# A nanobody against the helix and strand of Apre_1291

The nanobody covered a surface of the UPF0102 protein Apre_1291, from the Terrabacteria group, formed mainly by a helix, the loop after it and a neighbouring strand. This surface mixed exposed hydrophobic side chains with polar groups available for hydrogen bonding.

Target sequence: MTYKKEFGDYGENLVEGYLKDKSYEILARNYRKPFGEIDIVAKLSDMIVFVEVKTRKNANFASPAEAVTPSKQRKVIQASQAFLIENNMTDMLMRFDVAEVIADKGEINYIENAF

Starting nanobody: QVQLQESGGGLVQAGGSLRLSCAASGYDFSDSLMAWYRQAPGKEREFVAAISSIDLTKYADSVKGRFTISRDNAKNTVYLQMNSLKPEDTAVYYCAANVYIGGVFENYWGQGTQVTVSS

The predicted pose of the binder on its target:
């Protein structure tokens, strides 16, 4: 287990708690396909929400939360379509969010409709 | 604006074949999830088949082995090849697209094309 793996797992645990506190239902964590992966899949009312989690140690880094690259967006979209097909959800609304986690303070910057 | 136009419906005898087409415009077709649904009179609209942007497919059990969904990204078109048609396949067939606009993916629907299978 690398430091980065343990660090990312902590961030995802924080985001899961954040989402549950806001009445999201967690459908999956670490949903992986050969062509892409999704950190958290959640449901809010009639919408499926796919969340990319970015974890940083502290707020002292020079760069703010970076935008998800077009290549990463494509992979997340492809994985989300696989999730919808596998779960008979092809007619549901969906949204892509980004959660930036500052691990030292347990702070979350949650961005709806990130891409 | 997103537009979906179905074609290829008609009257066919049981055991026959039809190929439906759905021409799409107004969005980036190559990244979309495309699907076919159908609705018979007095029944709820039901899922028929779907195809992802990377050609992952799924079929309703009632059509598996008889229907094939495919896409042609160069022509912005999705197809439904329907073989061994049965009277119970009679319905209006709708093309649907899951399209990214304004930060969310929403479903768009065509006007439908009638398929009638006579015994």
């Amino acid at each position: 287990m690398t430091y980065k793996k343990e660090f990312g797992d902590y961030g995802e645990n924080l985001v899961e708690g954040y989402l549950k506190d806001k009445s999201y239902e967690i459908l999956a964590r670490n949903y992986r396909k050969p062509f892409g992966e999704i950190d958290i899949v959640a449901k809010l009312s009639d919408m499926i929400v796919f969340v990319e989690v970015k974890t940083r140690k502290n707020a002292n880094f020079a760069s703010p939360a970076e935008a998800v690259t077009p290549s990463k967006q494509r992979k997340v979209i492809q994985a989300s379509q696989a999730f919808l097909i596998e779960n008979n959800m092809t007619d549901m609304l969906m949204r892509f969010d980004v959660a930036e986690v500052i691990a030292d303070k347990g702070e979350i910057n949650y961005i709806e409709n990130a891409f | 604006q997103v537009q979906l136009q179905e074609s290829g419906g008609g009257l066919v005898q049981a055991g026959g074949s039809l190929r439906l087409s759905c021409a799409a415009s107004g969005y980036d077709f190559s990244d979309s999830l495309m699907a076919w649904y159908r609705q018979a009179p007095g029944k709820e609209r039901e899922f028929v088949a779907a195809i992802s942007s990377i050609d992952l497919t799924k079929y309703a059990d009632s059509v598996k082995g008889r229907f094939t969904i495919s896409r042609d990204n160069a022509k912005n078109t999705v197809y439904l090849q329907m073989n061994s048609l049965k009277p119970e396949d009679t319905a209006v067939y709708y093309c649907a697209a899951n399209v990214y606009i304004g930060g969310v993916f929403e479903n768009y629907w065509g006007q439908g094309t009638q398929v009638t299978v006579s015994s």

All structures and changes in binding described here were predicted, and none was measured. Each candidate was made by editing the best design so far and was ranked against it. Residues are numbered sequentially along each chain, without an antibody numbering scheme.

## CDR3 beside the strand and C-terminus

The first candidate changed binder glycine 103, which grazed target Arg95, Asn113 and Phe115, to asparagine. It ranked about the same and was set aside. Asn103 lay against Phe115, but binder Phe105 lost its backbone hydrogen bond with target Met94, so gains and losses may have cancelled.

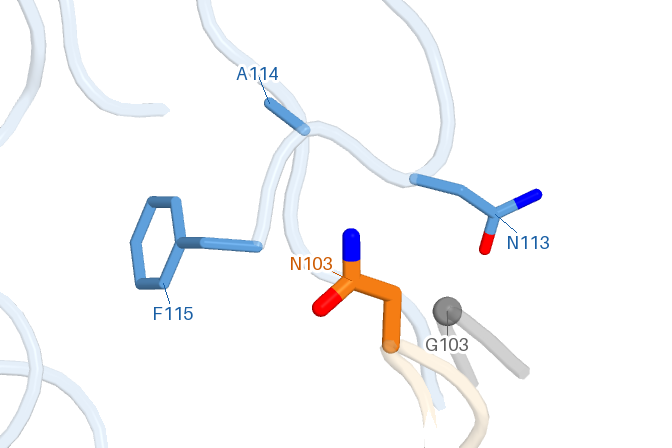
Glycine 103 to asparagine near target Asn113, Ala114 and Phe115, with the old residue gray, the new one orange and the target's residues blue. Throughout, dashed lines are the polar contacts of just the one model drawn; a bond that most other predictions lack is treated as absent in the text.

Valine 104, in slight contact with target Met94, Arg95 and Asn113, was changed to threonine. The ranking hardly moved, and valine stayed. Threonine only brushed Met94 and Asn113, suggesting that a hydroxyl had little to gain there.

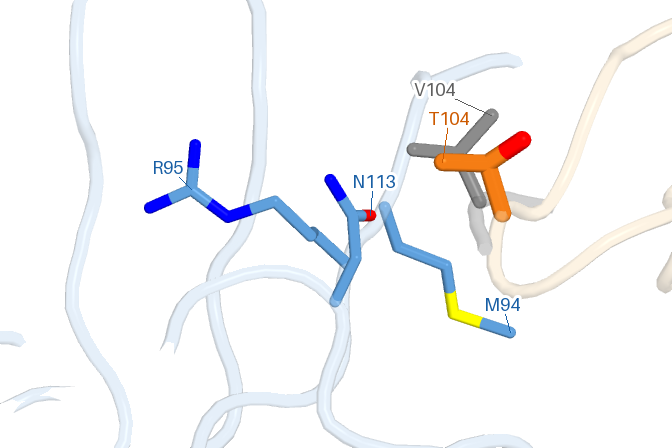
Valine 104 to threonine, with target Met94, Arg95 and Asn113.

## CDR2 on the helix

Leucine 56 to lysine replaced a side chain resting on target Phe35 and Ala82. This candidate ranked worse. Lysine kept only the Phe35 contact, and its charged, flexible chain probably suited the nonpolar patch less well.

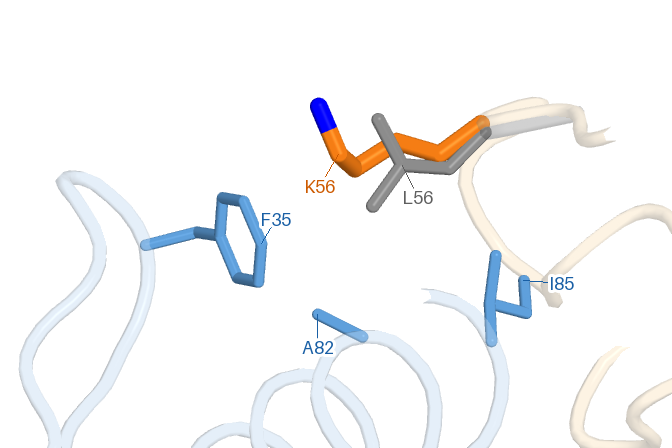
Leucine 56 to lysine, with target Phe35, Ala82 and Ile85.

Serine 52, which lay against target Gln81, was changed to threonine. The result ranked better and was carried forward. Thr52 reached target Ile85 as well as Gln81, although binder Leu33 lost contact with Ile85 and binder Leu56 with target Ala82. The added methyl group plausibly improved the fit against the helix while preserving the hydroxyl.

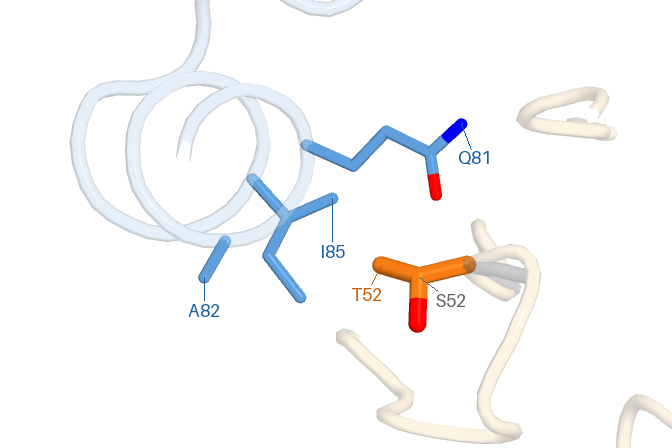
Serine 52 to threonine, with target Gln81, Ala82 and Ile85.

Serine 53 to glutamine altered a residue hydrogen-bonded to target Gln81 through both backbone and side chain. It ranked worse. Glutamine lay against target Gln78 and Gln81 and kept the backbone bond, but the extra packing apparently did not repay the loss of serine's hydroxyl bond.

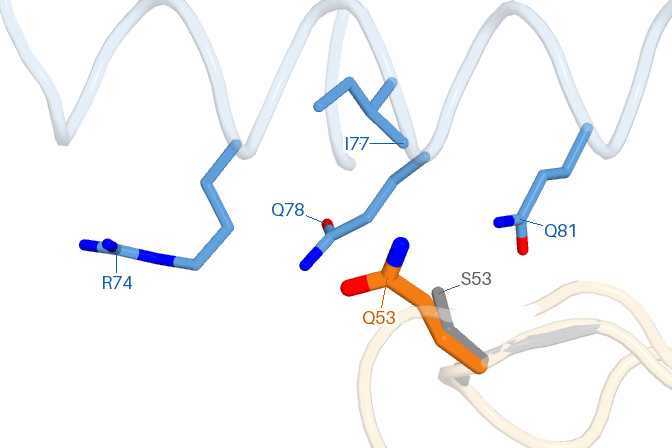
Serine 53 to glutamine, with target Arg74, Ile77, Gln78 and Gln81.

## The helix face and its borders

In CDR1, leucine 33 sat against target Gln81, Leu84 and Thr90 and was changed to isoleucine. The candidate ranked far worse. Isoleucine touched the same residues, while binder Val104 lost target Arg95 and binder Asn107 lost its hydrogen bond to the Thr90 backbone. Branching nearer the backbone may have disturbed the fit, though the contacts hardly explained so large a drop.

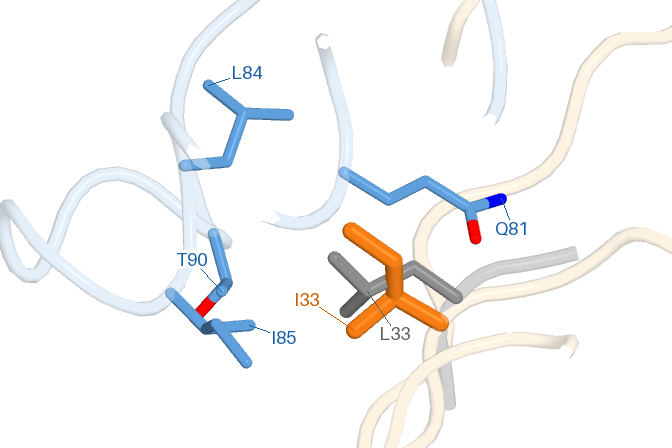
Leucine 33 to isoleucine, with target Gln81, Leu84, Ile85 and Thr90.

Leucine 56 to serine shortened the side chain covering target Phe35. A worse ranking followed. Serine left Phe35 and merely grazed target Ile85, probably being too small and polar to cover the aromatic ring.

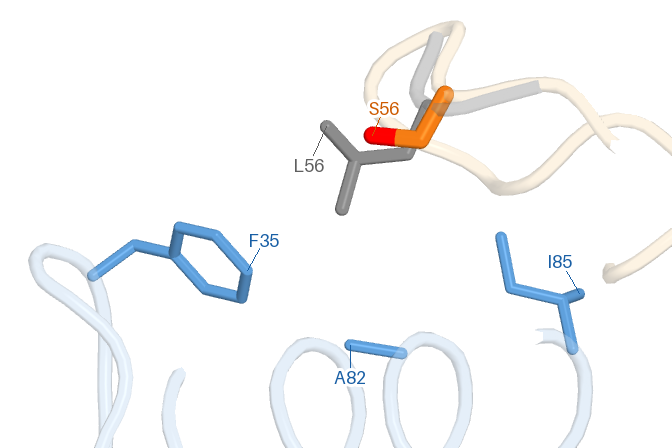
Leucine 56 to serine, with target Phe35, Ala82 and Ile85.

Serine 32, which scarcely reached target Gln81, was changed to tryptophan. The candidate ranked level with the best design so far and was not kept. Although some CDR3 contacts shifted, tryptophan engaged Gln81 no more than serine had, suggesting that its bulk lay outside the interface.

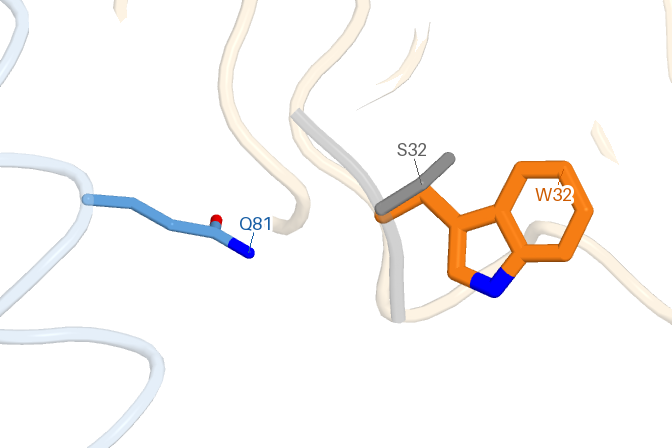
Serine 32 to tryptophan, with target Gln81.

The next candidate combined threonine 52 to isoleucine with asparagine 98 to aspartate. Thr52 had contacted target Gln81 and Ile85, while Asn98 had lightly touched target Thr90, Met92 and Met94. The pair ranked far worse. No reliable binding arrangement was predicted; crowding at position 52 or a partly buried charge at 98 could have been responsible, but the effects could not be separated.

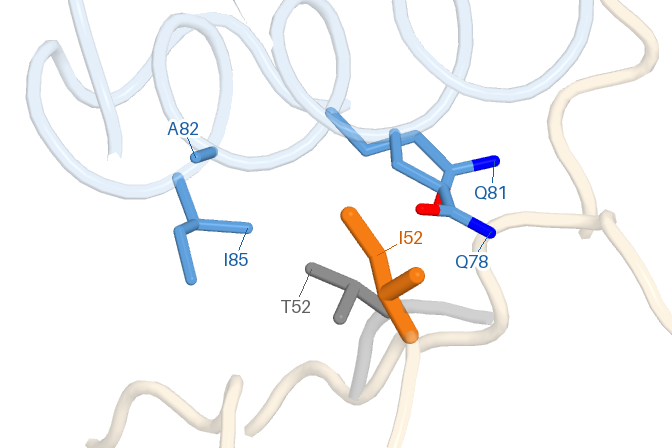
Threonine 52 to isoleucine, superimposed on the earlier design's pose, with target Gln78, Gln81, Ala82 and Ile85.

Leucine 56, still against target Phe35, was then changed to isoleucine. This ranked worse. The Phe35 contact survived, but binder Asn107 lost its bond to the target Thr90 backbone. Taken with lysine and serine, the result suggested that leucine's shape mattered as well as its hydrophobicity.

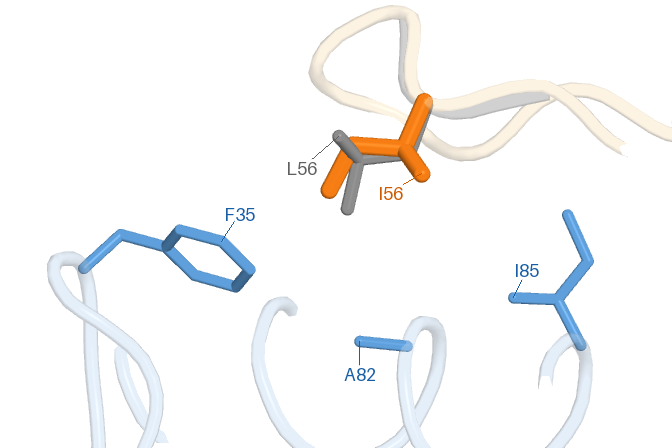
Leucine 56 to isoleucine, with target Phe35, Ala82 and Ile85.

## Across the helix and strand

Leucine 33 to alanine was paired with valine 104 to isoleucine. The leucine had touched target Gln81, Leu84 and Thr90, and the valine target Arg95. Together the edits ranked far worse. Ala33 retained only Gln81, and Ile104 moved to target Leu93. Lost packing at position 33 was a plausible cause, although this candidate alone could not establish it.

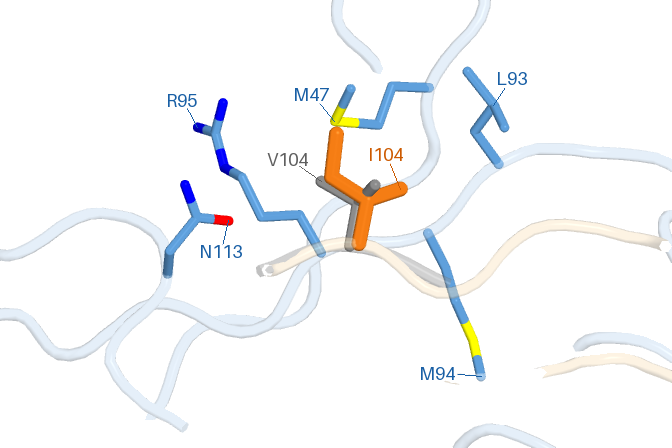
Valine 104 to isoleucine, with target Met47, Leu93, Met94, Arg95 and Asn113.

Aspartate 55 to glycine came with glutamate 106 to tyrosine. Asp55 had no lasting target contact, whereas Glu106 lay against target Leu93. The ranking was essentially unchanged, and neither edit was retained. Neither new residue held a steady contact, which suggested that Glu106's packing contributed little.

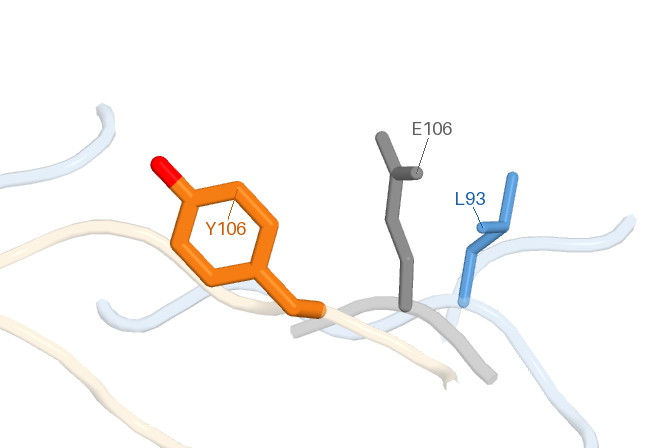
Glutamate 106 to tyrosine, with target Leu93.

Leucine 33 to asparagine put an amide where the hydrocarbon had met target Gln81, Leu84 and Thr90. It ranked far worse. The complex could not be modelled with confidence, perhaps because burying a polar group there cost hydration without supplying a partner.

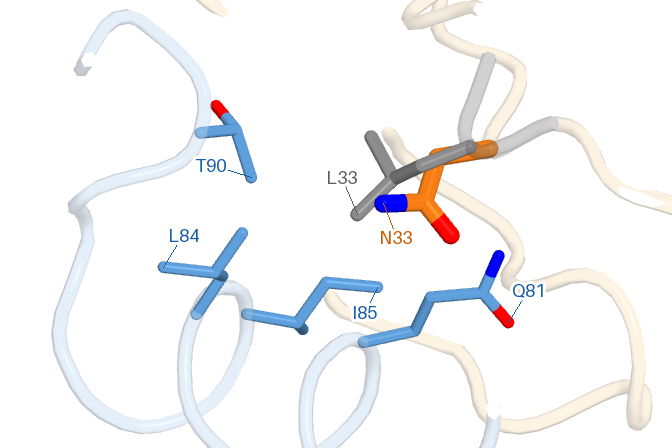
Leucine 33 to asparagine, with target Gln81, Leu84, Ile85 and Thr90.

Leucine 33 to alanine was then made alone, trimming the side chain that met those same residues. The candidate ranked far worse. Alanine lost target Leu84 and Thr90, and a new bond from binder Lys58 to the target Glu86 backbone did not compensate. This edit thus sufficed for a large drop, and the substitutions at 33 together implied a need for leucine's size, shape and nonpolar character.

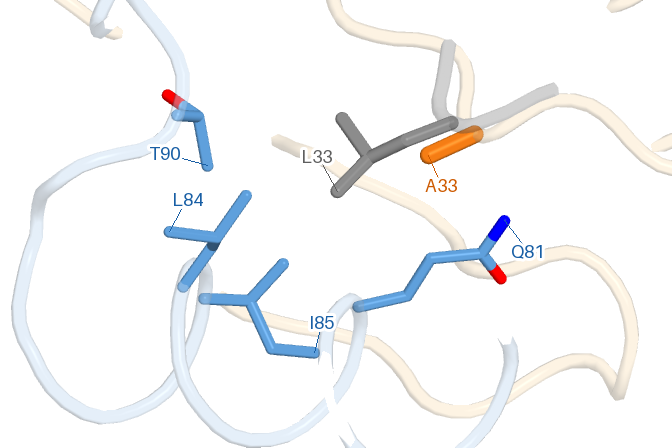
Leucine 33 to alanine, with target Gln81, Leu84, Ile85 and Thr90.

## The aromatic residues of CDR3

Tyrosine 100, which rested on target Phe115, was changed to leucine. The candidate ranked better and became the best design so far. Leu100 made no persistent target contact. Elsewhere, binder Phe47 gained target Thr90 and binder Val104 gained target Met47, while binder Asn107 released target Asp91. The benefit may have been indirect, with the smaller side chain letting the nanobody settle differently.

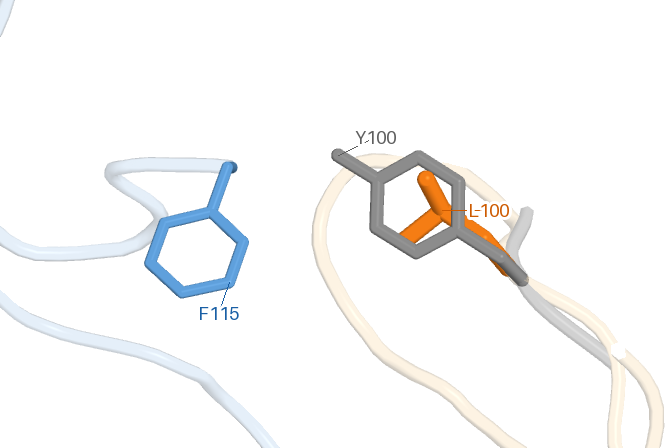
Tyrosine 100 to leucine, with target Phe115.

Phenylalanine 105 to leucine replaced a residue that covered target Met94 and Phe96 and shared a backbone hydrogen bond with Met94. The ranking was worse. Leucine touched both residues but lost that bond, and the recently gained contacts of binder Phe47 and Val104 disappeared. A broad ring may have helped hold CDR3 against the strand.

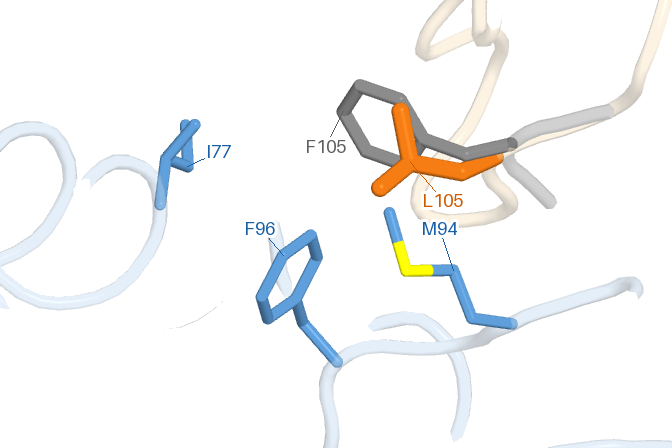
Phenylalanine 105 to leucine, with target Ile77, Met94 and Phe96.

Aspartate 31 to serine was combined with phenylalanine 105 to tyrosine. Asp31 had formed a salt bridge with target Arg74 and bonded through its backbone to target Gln81, while Phe105 had engaged target Met94 and Phe96. This pair ranked better, and both edits were kept. Ser31 preserved the backbone bond without the salt bridge, and Tyr105 preserved the strand packing and backbone bond. The contacts did not explain the gain, and neither edit could be credited alone.

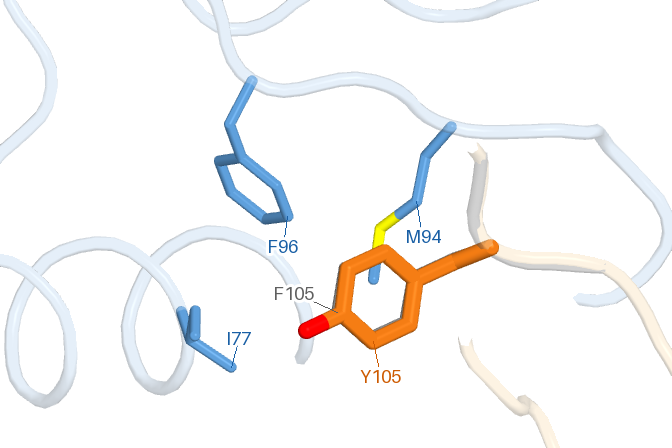
Phenylalanine 105 to tyrosine, with target Ile77, Met94 and Phe96.

## Where the helix meets the loop

Lysine 58 lay against target Ile85 and hydrogen-bonded to its backbone and to target Asn88. Changed to valine, it gave a candidate that ranked about the same, so lysine remained. Valine kept only the Ile85 packing, suggesting that the hydrogen bonds offered little net advantage over bonds to water.

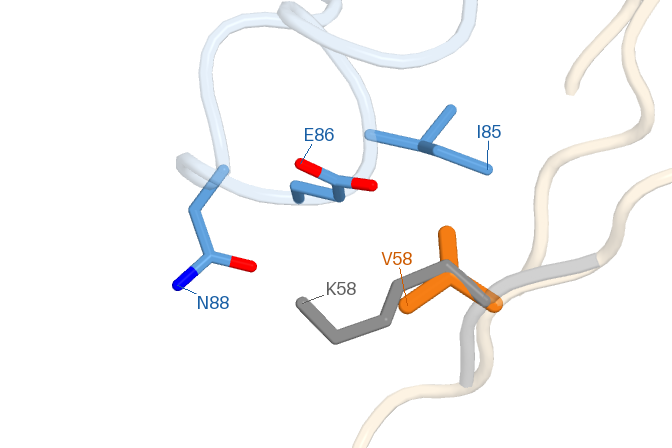
Lysine 58 to valine, with target Ile85, Glu86 and Asn88.

## The whole interface

The best design overall carried serine 52 to threonine, tyrosine 100 to leucine, aspartate 31 to serine and phenylalanine 105 to tyrosine. It ranked far better than the starting nanobody, and its interface was predicted with confidence.

Final nanobody: QVQLQESGGGLVQAGGSLRLSCAASGYDFSSSLMAWYRQAPGKEREFVAAITSIDLTKYADSVKGRFTISRDNAKNTVYLQMNSLKPEDTAVYYCAANVLIGGVYENYWGQGTQVTVSS

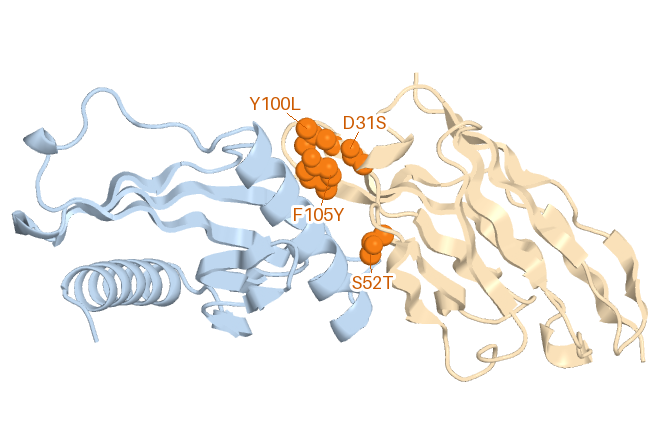
The final complex, with the target pale blue, the binder pale orange and side chains differing from the start shown as orange spheres.

Along the target helix, the predictions favored closely fitted binder side chains: leucine at 33 against target Gln81 and Thr90, threonine at 52 reaching target Ile85, serine at 53 hydrogen-bonded to Gln81, and leucine at 56 on nearby target Phe35. Along the strand, they favored an aromatic residue at binder position 105, covering target Met94 and Phe96 with its backbone bond intact. Leucine was preferred to tyrosine at 100, and serine at 31 was supported only alongside Tyr105.

Binder positions 32, 55, 58, 103, 104 and 106 each tolerated a substitution without benefit. The predictions argued against replacing either Leu33 or Leu56, even with isoleucine, and against glutamine at 53, leucine at 105, or isoleucine at 52 combined with aspartate at 98.